# Design review: a minibinder against a HepT family RNase toxin

The target is the HepT family RNase toxin of a type VII toxin-antitoxin system from Oscillatoriales.

Target sequence: MDSGLVEMRLQLLNKYLKTLQDFQSVSLNEFLDSFDNQLIVERLLYLILDISLGINRHILLTDYQGFPETNELCFLELGKNGIIASDLAYNLADWIRIRDILEYQHENIDLKVVYACISRALEEYPLYMRQVNNYLNSLEVNNG

Starting binder sequence: MLREVLDRFVRFLVREIVGIPSPDSPDSARIARRVVRQLLENPPWLEAVGRRYARFLERLARR

Predicted complex (target, then binder):
Amino acid sequence: MDSGLVEMRLQLLNKYLKTLQDFQSVSLNEFLDSFDNQLIVERLLYLILDISLGINRHILLTDYQGFPETNELCFLELGKNGIIASDLAYNLADWIRIRDILEYQHENIDLKVVYACISRALEEYPLYMRQVNNYLNSLEVNNG
Amino acid sequence: MLREVLDRFVRFLVREIVGIPSPDSPDSARIARRVVRQLLENPPWLEAVGRRYARFLERLARR
Repeated sequence: MDSGLVEMRLQLLNKYLKTLQDFQSVSLNEFLDSFDNQLIVERLLYLILDISLGINRHILLTDYQGFPETNELCFLELGKNGIIASDLAYNLADWIRIRDILEYQHENIDLKVVYACISRALEEYPLYMRQVNNYLNSLEVNNG
Repeated sequence: MLREVLDRFVRFLVREIVGIPSPDSPDSARIARRVVRQLLENPPWLEAVGRRYARFLERLARR
């Protein structure tokens, strides 16, 4: 396991969450009236998820010699192996649906759903980061 | 107007997303240009964003 790569990605994820946090003070009406804010929040949410998927792949490929066929299965496999809590794994797997909308269905984006995702991301991804950090620390003790 | 929005969006991406600590480094400029190129050379995304922007302006005009 190259813990440094995961730690670097966790630092970047934290940076994006702090940037996303700046949008909590933006009301729904202000969000709907700012095309700039819409593009920025959508891209931040996409990148937050994308970084976490990269972390999932690195852990599973390195420590479990398996790579699930889908990104949903990667989150669920982390839950199955106790790396993150099972309910958190299910919640995060649901983000793949949102990613597909953000990536492939730009004209059909529901801006109210995007806006609601700000609070959801700021609640769920800090929990993910903490649990992944705990996993990395457990590896250091066990392998060291 | 859309160009200006996209320019501000790309500048945001370079500053916040690529993770470059200093915007003045030579590698920063090269990476930023690559990120910009990847976005601007994605015709389905650009077309969708353009249609969304037109609808956004129409909605504001009706208010």

All structures and outcomes here are computed predictions rather than measurements, and real binding may differ.

## The contacts at target D33 and T19

Round 1 changes the binder from L to I at position 39 and from R to K at position 59. The variant's predicted grip is looser than before, so the starting design stays. In helix 2, binder residue 39 only grazes target R43 in either form. In helix 3, binder R59 forms a hydrogen bond to the backbone of target L32 and a salt bridge to D33, whereas K59 holds no lasting contact. Lysine keeps the charge but is shorter and offers fewer hydrogen bonds. That loss may outweigh new contacts from binder V5 and R8, though neither substitution is tested alone.

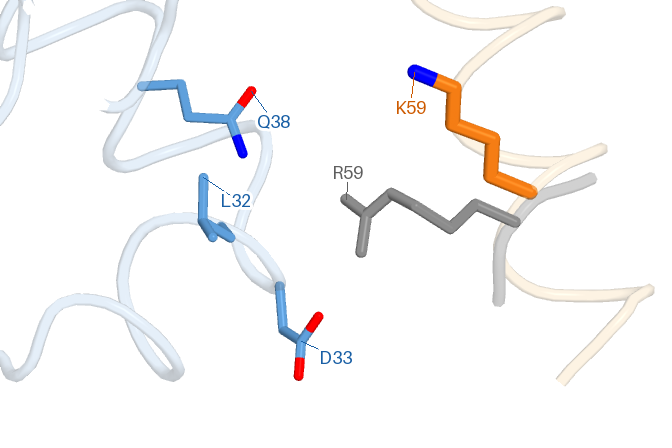
R to K at position 59 beside target L32, D33 and Q38, with the old side chain gray, the new one orange and target residues blue. Throughout, dashed lines are the polar contacts of just the one model drawn; the text goes by what most predictions agree on, which may be fewer bonds.

Round 2 makes one substitution in helix 1, E to V at position 16. Calculations indicate that it is roughly neutral toward complex formation, and it is not kept. Binder E16 has a backbone hydrogen bond with target K15, while V16 rests against target Y16 and T19. A polar contact seems to be traded for nonpolar packing of similar worth.

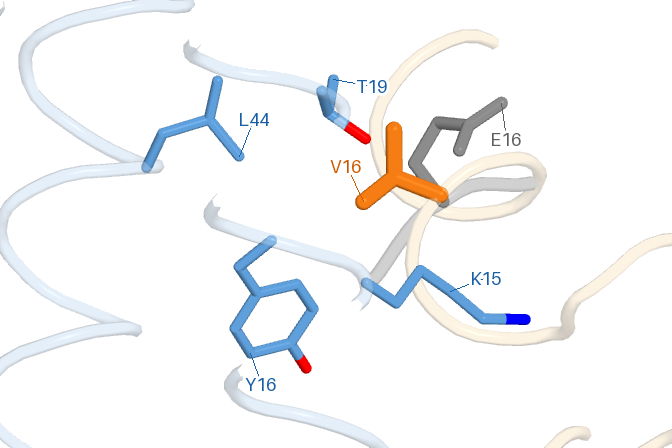
E to V at position 16, with target K15, Y16, T19 and L44.

## Helix 2 and the surface around target R43

Round 3 changes R to D at position 34, in helix 2. Predicted binding surpasses that of the starting design, making this the best design so far. Binder R34 has no stable partner, but D34 forms a salt bridge with target R43, plausibly replacing repulsion with attraction. The binder also shifts: its F9 and F12 now lie against target F35, and its S25 hydrogen-bonds to target D22. In exchange, binder V5, R8 and F9 let go of target F35, D36 and L39, respectively.

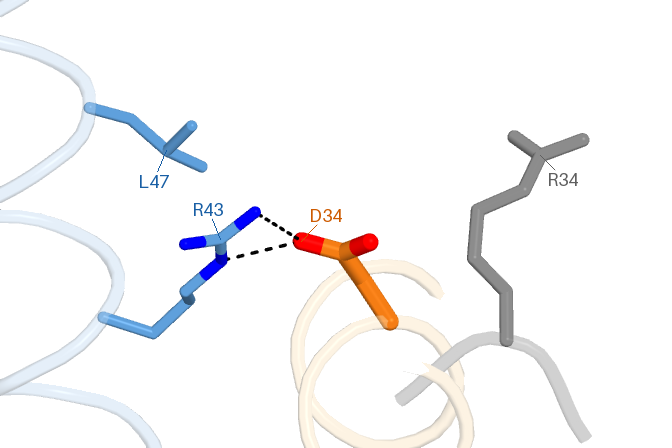
R to D at position 34, with target R43 and L47 and the old binder laid onto the new pose.

Round 4 pairs D to L at position 27, in helix 2, with L to R at position 60, in helix 3. This binder is expected to bind less avidly than the best design so far and is set aside. Binder D27 lies against target T19, a contact L27 does not maintain, while residue 60 only skims target D33 either way. The pose moves again, undoing the previous round's gains and losses at binder V5, R8, F9, F12 and S25. That rearrangement may explain the decline, but it cannot be assigned to either substitution.

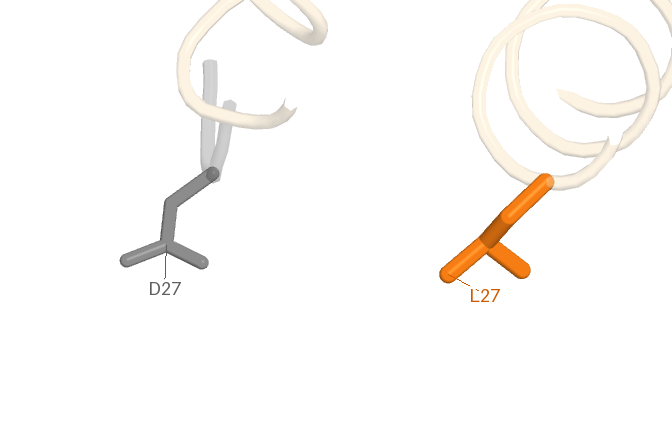
D to L at position 27, with the old binder laid onto the new pose.

## Target F35, L39, I40 and their surroundings

Round 5 combines F to W at position 12, in helix 1, with Y to W at position 53, in helix 3. All told, the variant is predicted to bind more strongly, and both substitutions carry forward. Both positions touch target F35 before and after, and binder W12 also reaches target D36. The larger rings probably cover this patch more fully, although their separate shares are unknown.

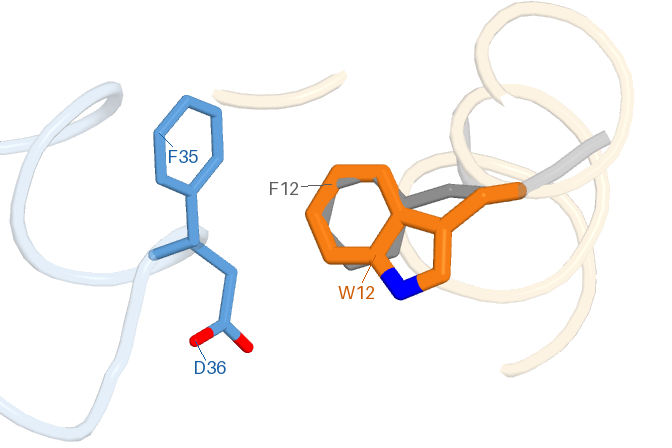
F to W at position 12, with target F35 and D36.

Round 6 changes V to T at position 49, in helix 3. The modelled grip is about as tight as before, and valine stays. Binder V49 contacts target F35 and H106, whereas T49 keeps only F35. Binder R52 comes to lean on target H106, but loses its hydrogen bond to that residue's backbone and its contact with target I109. Threonine has nearly the shape of valine, which may be why it is tolerated.

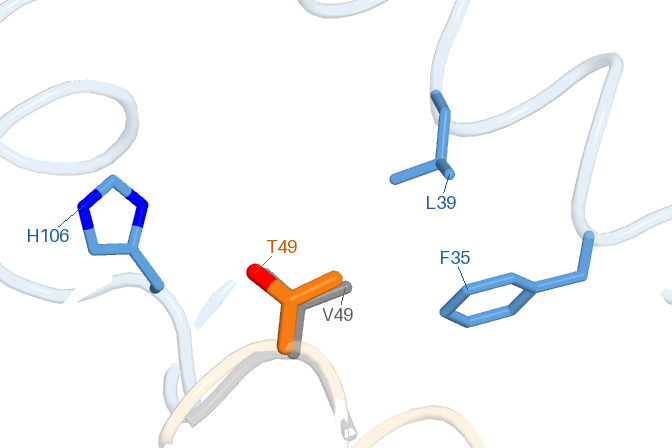
V to T at position 49, with target F35, L39 and H106.

Round 7 changes I to F at position 17, in helix 1. Calculations indicate that this favors complex formation, and it joins the best design so far. Binder I17 contacts only target D36, while F17 extends across D36, L39 and I40. Binder W12 also gains contact with target L39. The longer aromatic side chain likely buries hydrophobic surface that isoleucine cannot reach.

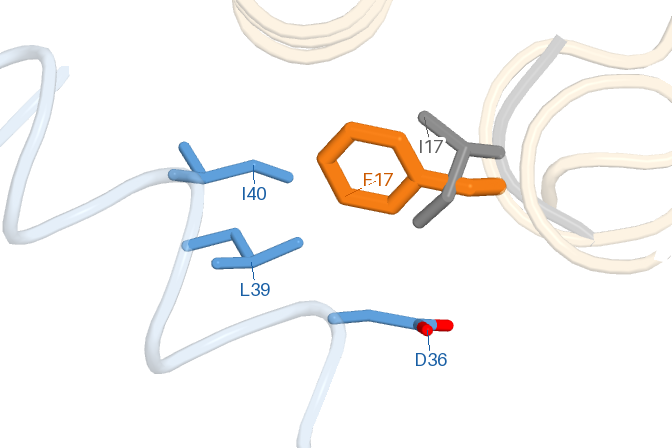
I to F at position 17, with target D36, L39 and I40.

Round 8 changes S to Q at position 28, in helix 2. Predicted binding resembles that of the best design so far, which retains serine. Binder S28 only brushes target T19, F23 and I40, whereas Q28 hydrogen-bonds to target D22 and rests on F23. These gains may be offset elsewhere, since binder W12 loses target L39 and binder E16 approaches the like charge of target D36.

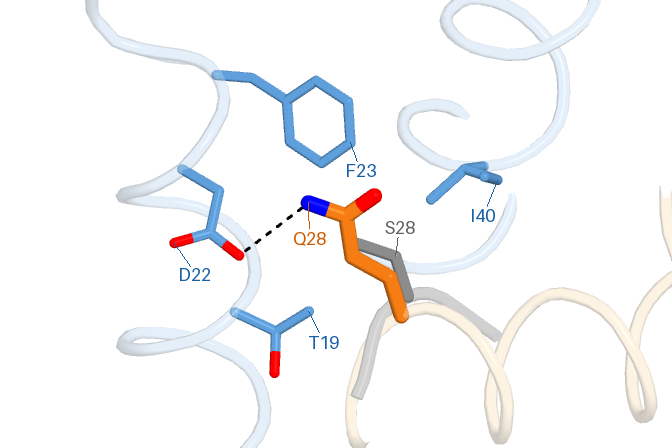
S to Q at position 28, with target T19, D22, F23 and I40.

Round 9 brings together F to V at position 17, R to M at position 55 and R to Y at position 59. This binder is expected to bind far less avidly, and none of the substitutions is kept. Beforehand, binder F17 covers target D36, L39 and I40. On helix 3, R55 bonds to the side chain and backbone of target E107, and R59 holds target L32 and D33. The variant cannot be placed reliably, so its contacts are unknown. Shrinking a hydrophobic contact while removing two positive charges could be too much at once, but no single cause is isolated.

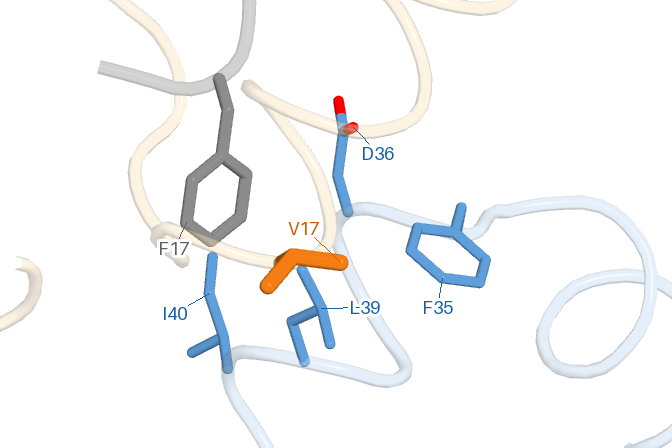
F to V at position 17, with target F35, D36, L39 and I40 and the variant laid onto the earlier design's pose.

Round 10 changes D to Y at position 24, in a loop, along with D to G at position 27 and V to I at position 35, both in helix 2. Overall, the variant is computed to bind more strongly and becomes the best design so far. Binder D24 has no lasting contact, but Y24 hydrogen-bonds to target D36 and lies against D36 and I40. Binder I35 keeps valine's contacts with target L39 and R43 and adds I40, while G27 retains only a trace of the contact with target T19.

Elsewhere, binder S28 gains a hydrogen bond to target D22, binder V49 reaches target L39, and binder R30 no longer sits near the like charge of target K15. Against this, binder W12 loses target L39, binder W45 loses its hydrogen bond to target H106, and binder E16 nears target D36. Fuller coverage of target I40 is a plausible reason for the gain, but the credit belongs to the three substitutions together.

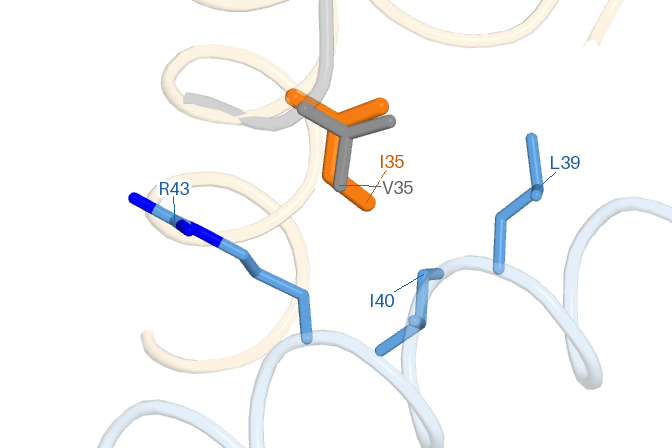
V to I at position 35, with target L39, I40 and R43.

## Helix 3 and the target loop at Y104 and E107

Round 11 changes R to Q at position 55. The predicted grip is essentially no tighter or looser, and arginine stays. Binder R55 lies against target E107 and forms a salt bridge with it, while Q55 has no persistent contact. Binder R52 gains a hydrogen bond to the backbone of target H106. Either this compensates or the salt bridge is worth little, as is common for exposed ones.

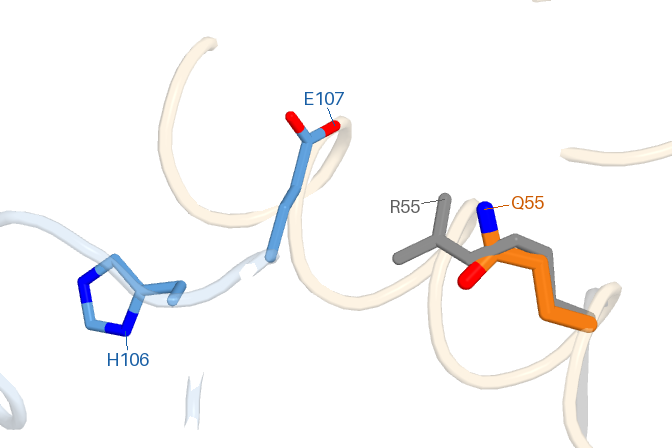
R to Q at position 55, with target H106 and E107.

Round 12 changes W to L at position 45, in helix 3. Calculations indicate that this strongly disfavors complex formation, so tryptophan remains. Binder W45 rests against target Y104, and the L45 variant has no dependable placement. Because leucine is also hydrophobic, the result suggests that the size or flat shape of the ring matters, either for meeting Y104 or for supporting the binder's own fold.

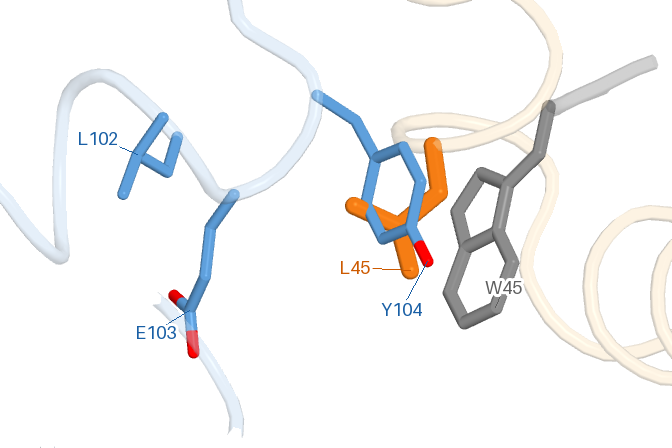
W to L at position 45, with target L102, E103 and Y104 and the variant laid onto the earlier design's pose.

## The flanks at target D22 and Y104

Round 13 returns to S to Q at position 28, now with the substitutions of round 10 in place. Modelled binding is close to that of the best design so far, and serine stays. Binder S28 by now hydrogen-bonds to target D22 itself. Q28 keeps that bond and adds packing against target D22 and F23, but binder F17 loses target I40, which may cancel the benefit.

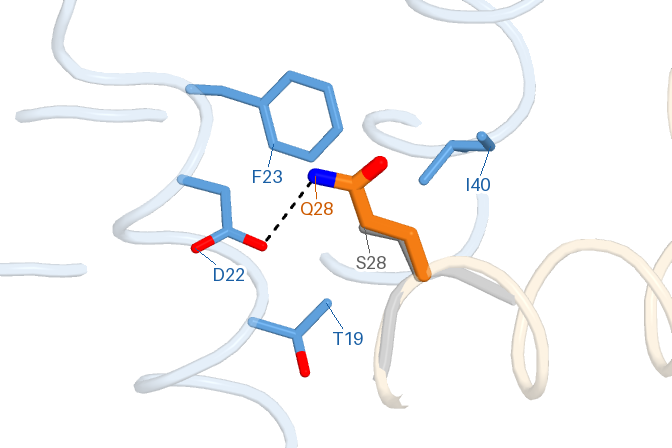
S to Q at position 28, beside target T19, D22, F23 and I40.

Round 14 combines W to L at position 45 with A to G at position 54, both in helix 3. This binder is expected to bind much less avidly and is dropped. Binder W45 contacts target Y104, A54 has no regular partner, and the variant's pose is too uncertain to interpret. Glycine may weaken the helix, but round 12 shows that replacing the tryptophan is enough for a large predicted loss.

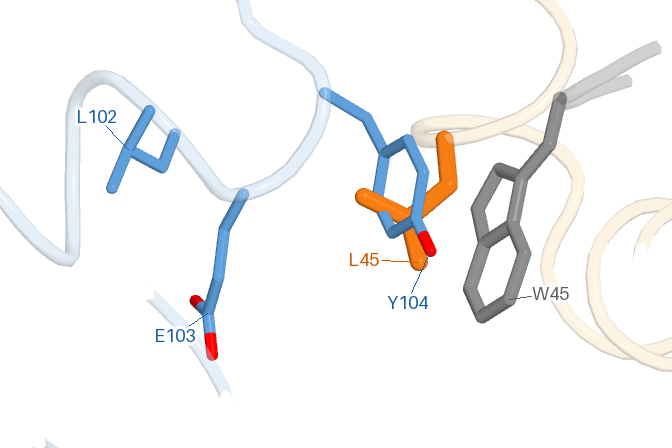
W to L at position 45 near target L102, E103 and Y104, with the variant overlaid on the earlier design's pose.

## The charged residues at target R43, D36 and D33

Round 15 pairs L to F at position 13, in helix 1, with D to S at position 34. Taken together, these are predicted to make binding far weaker, and neither is kept. Binder F13 settles against target L39, which L13 only grazes. Binder S34, however, scarcely reaches target R43 and cannot replace the salt bridge of D34, and binder W12 loses target D36. Given round 3, the missing negative charge is the likelier cause, though the added bulk at position 13 may contribute.

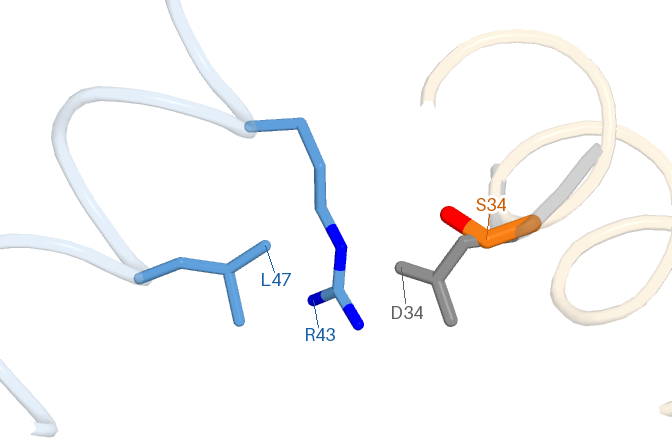
D to S at position 34, with target R43 and L47.

Round 16 changes two loop residues, Y to A at position 24 and R to A at position 63. The computed grip is looser than before, so both are left as they were. Binder Y24 hydrogen-bonds to target D36 and covers D36 and I40, and binder R63 forms a salt bridge with target D33. Neither alanine sustains a contact, and binder S28 also loses its bond to target D22. Any of these losses could contribute to the decline.

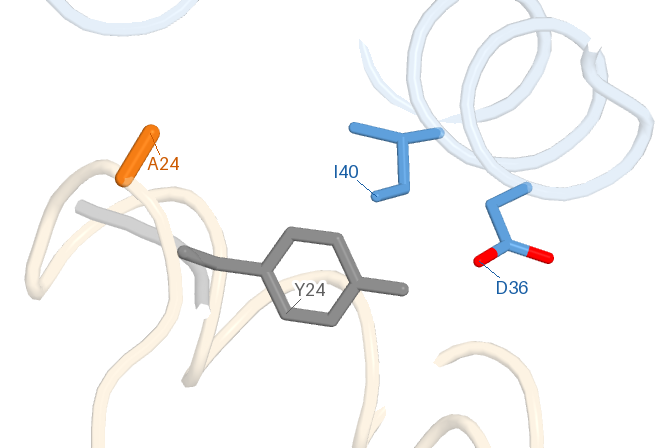
Y to A at position 24, with target D36 and I40.

## The interface as a whole

The best design overall comes from round 10. It is predicted to bind far better than the start, with a confidently modelled interface. Its new residues are W12, F17, Y24, G27, D34, I35 and W53.

Final binder sequence: MLREVLDRFVRWLVREFVGIPSPYSPGSARIARDIVRQLLENPPWLEAVGRRWARFLERLARR

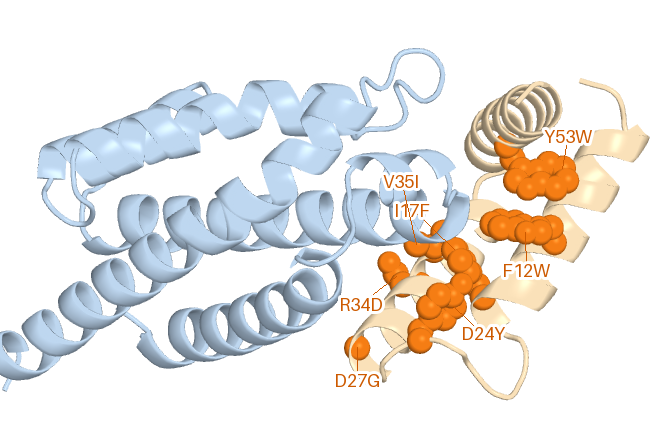
The whole final complex, with the target pale blue, the binder pale orange and side chains that differ from the start as orange spheres.

The predictions favor broad nonpolar coverage of target F35, L39 and I40, with an acidic partner for target R43. Single substitutions give the clearest support to three binder residues: the negatively charged D34 against target R43, the aromatic F17 over target D36, L39 and I40, and the large ring of W45 against target Y104. Binder W12 and W53, both on target F35, are favored as a pair. Binder Y24 and I35, both on target I40, are favored in a group that includes G27.

Binder I31, R52 and F56 also sit in the modelled interface but are never varied. I31 meets target Y16, I40, R43 and L44, R52 bonds to target Q38 and E42, and F56 covers target D33 through F35.

The predictions argue against replacing binder W45 with a smaller aliphatic residue or giving up the charge of D34. With less certainty, because the substitutions come in groups, they also discourage shrinking F17 or Y24 and replacing the arginines at positions 59 and 63. Binder positions 16, 28, 49 and 55 tolerate the substitutions tried, but the new contacts these create bring no clear predicted gain.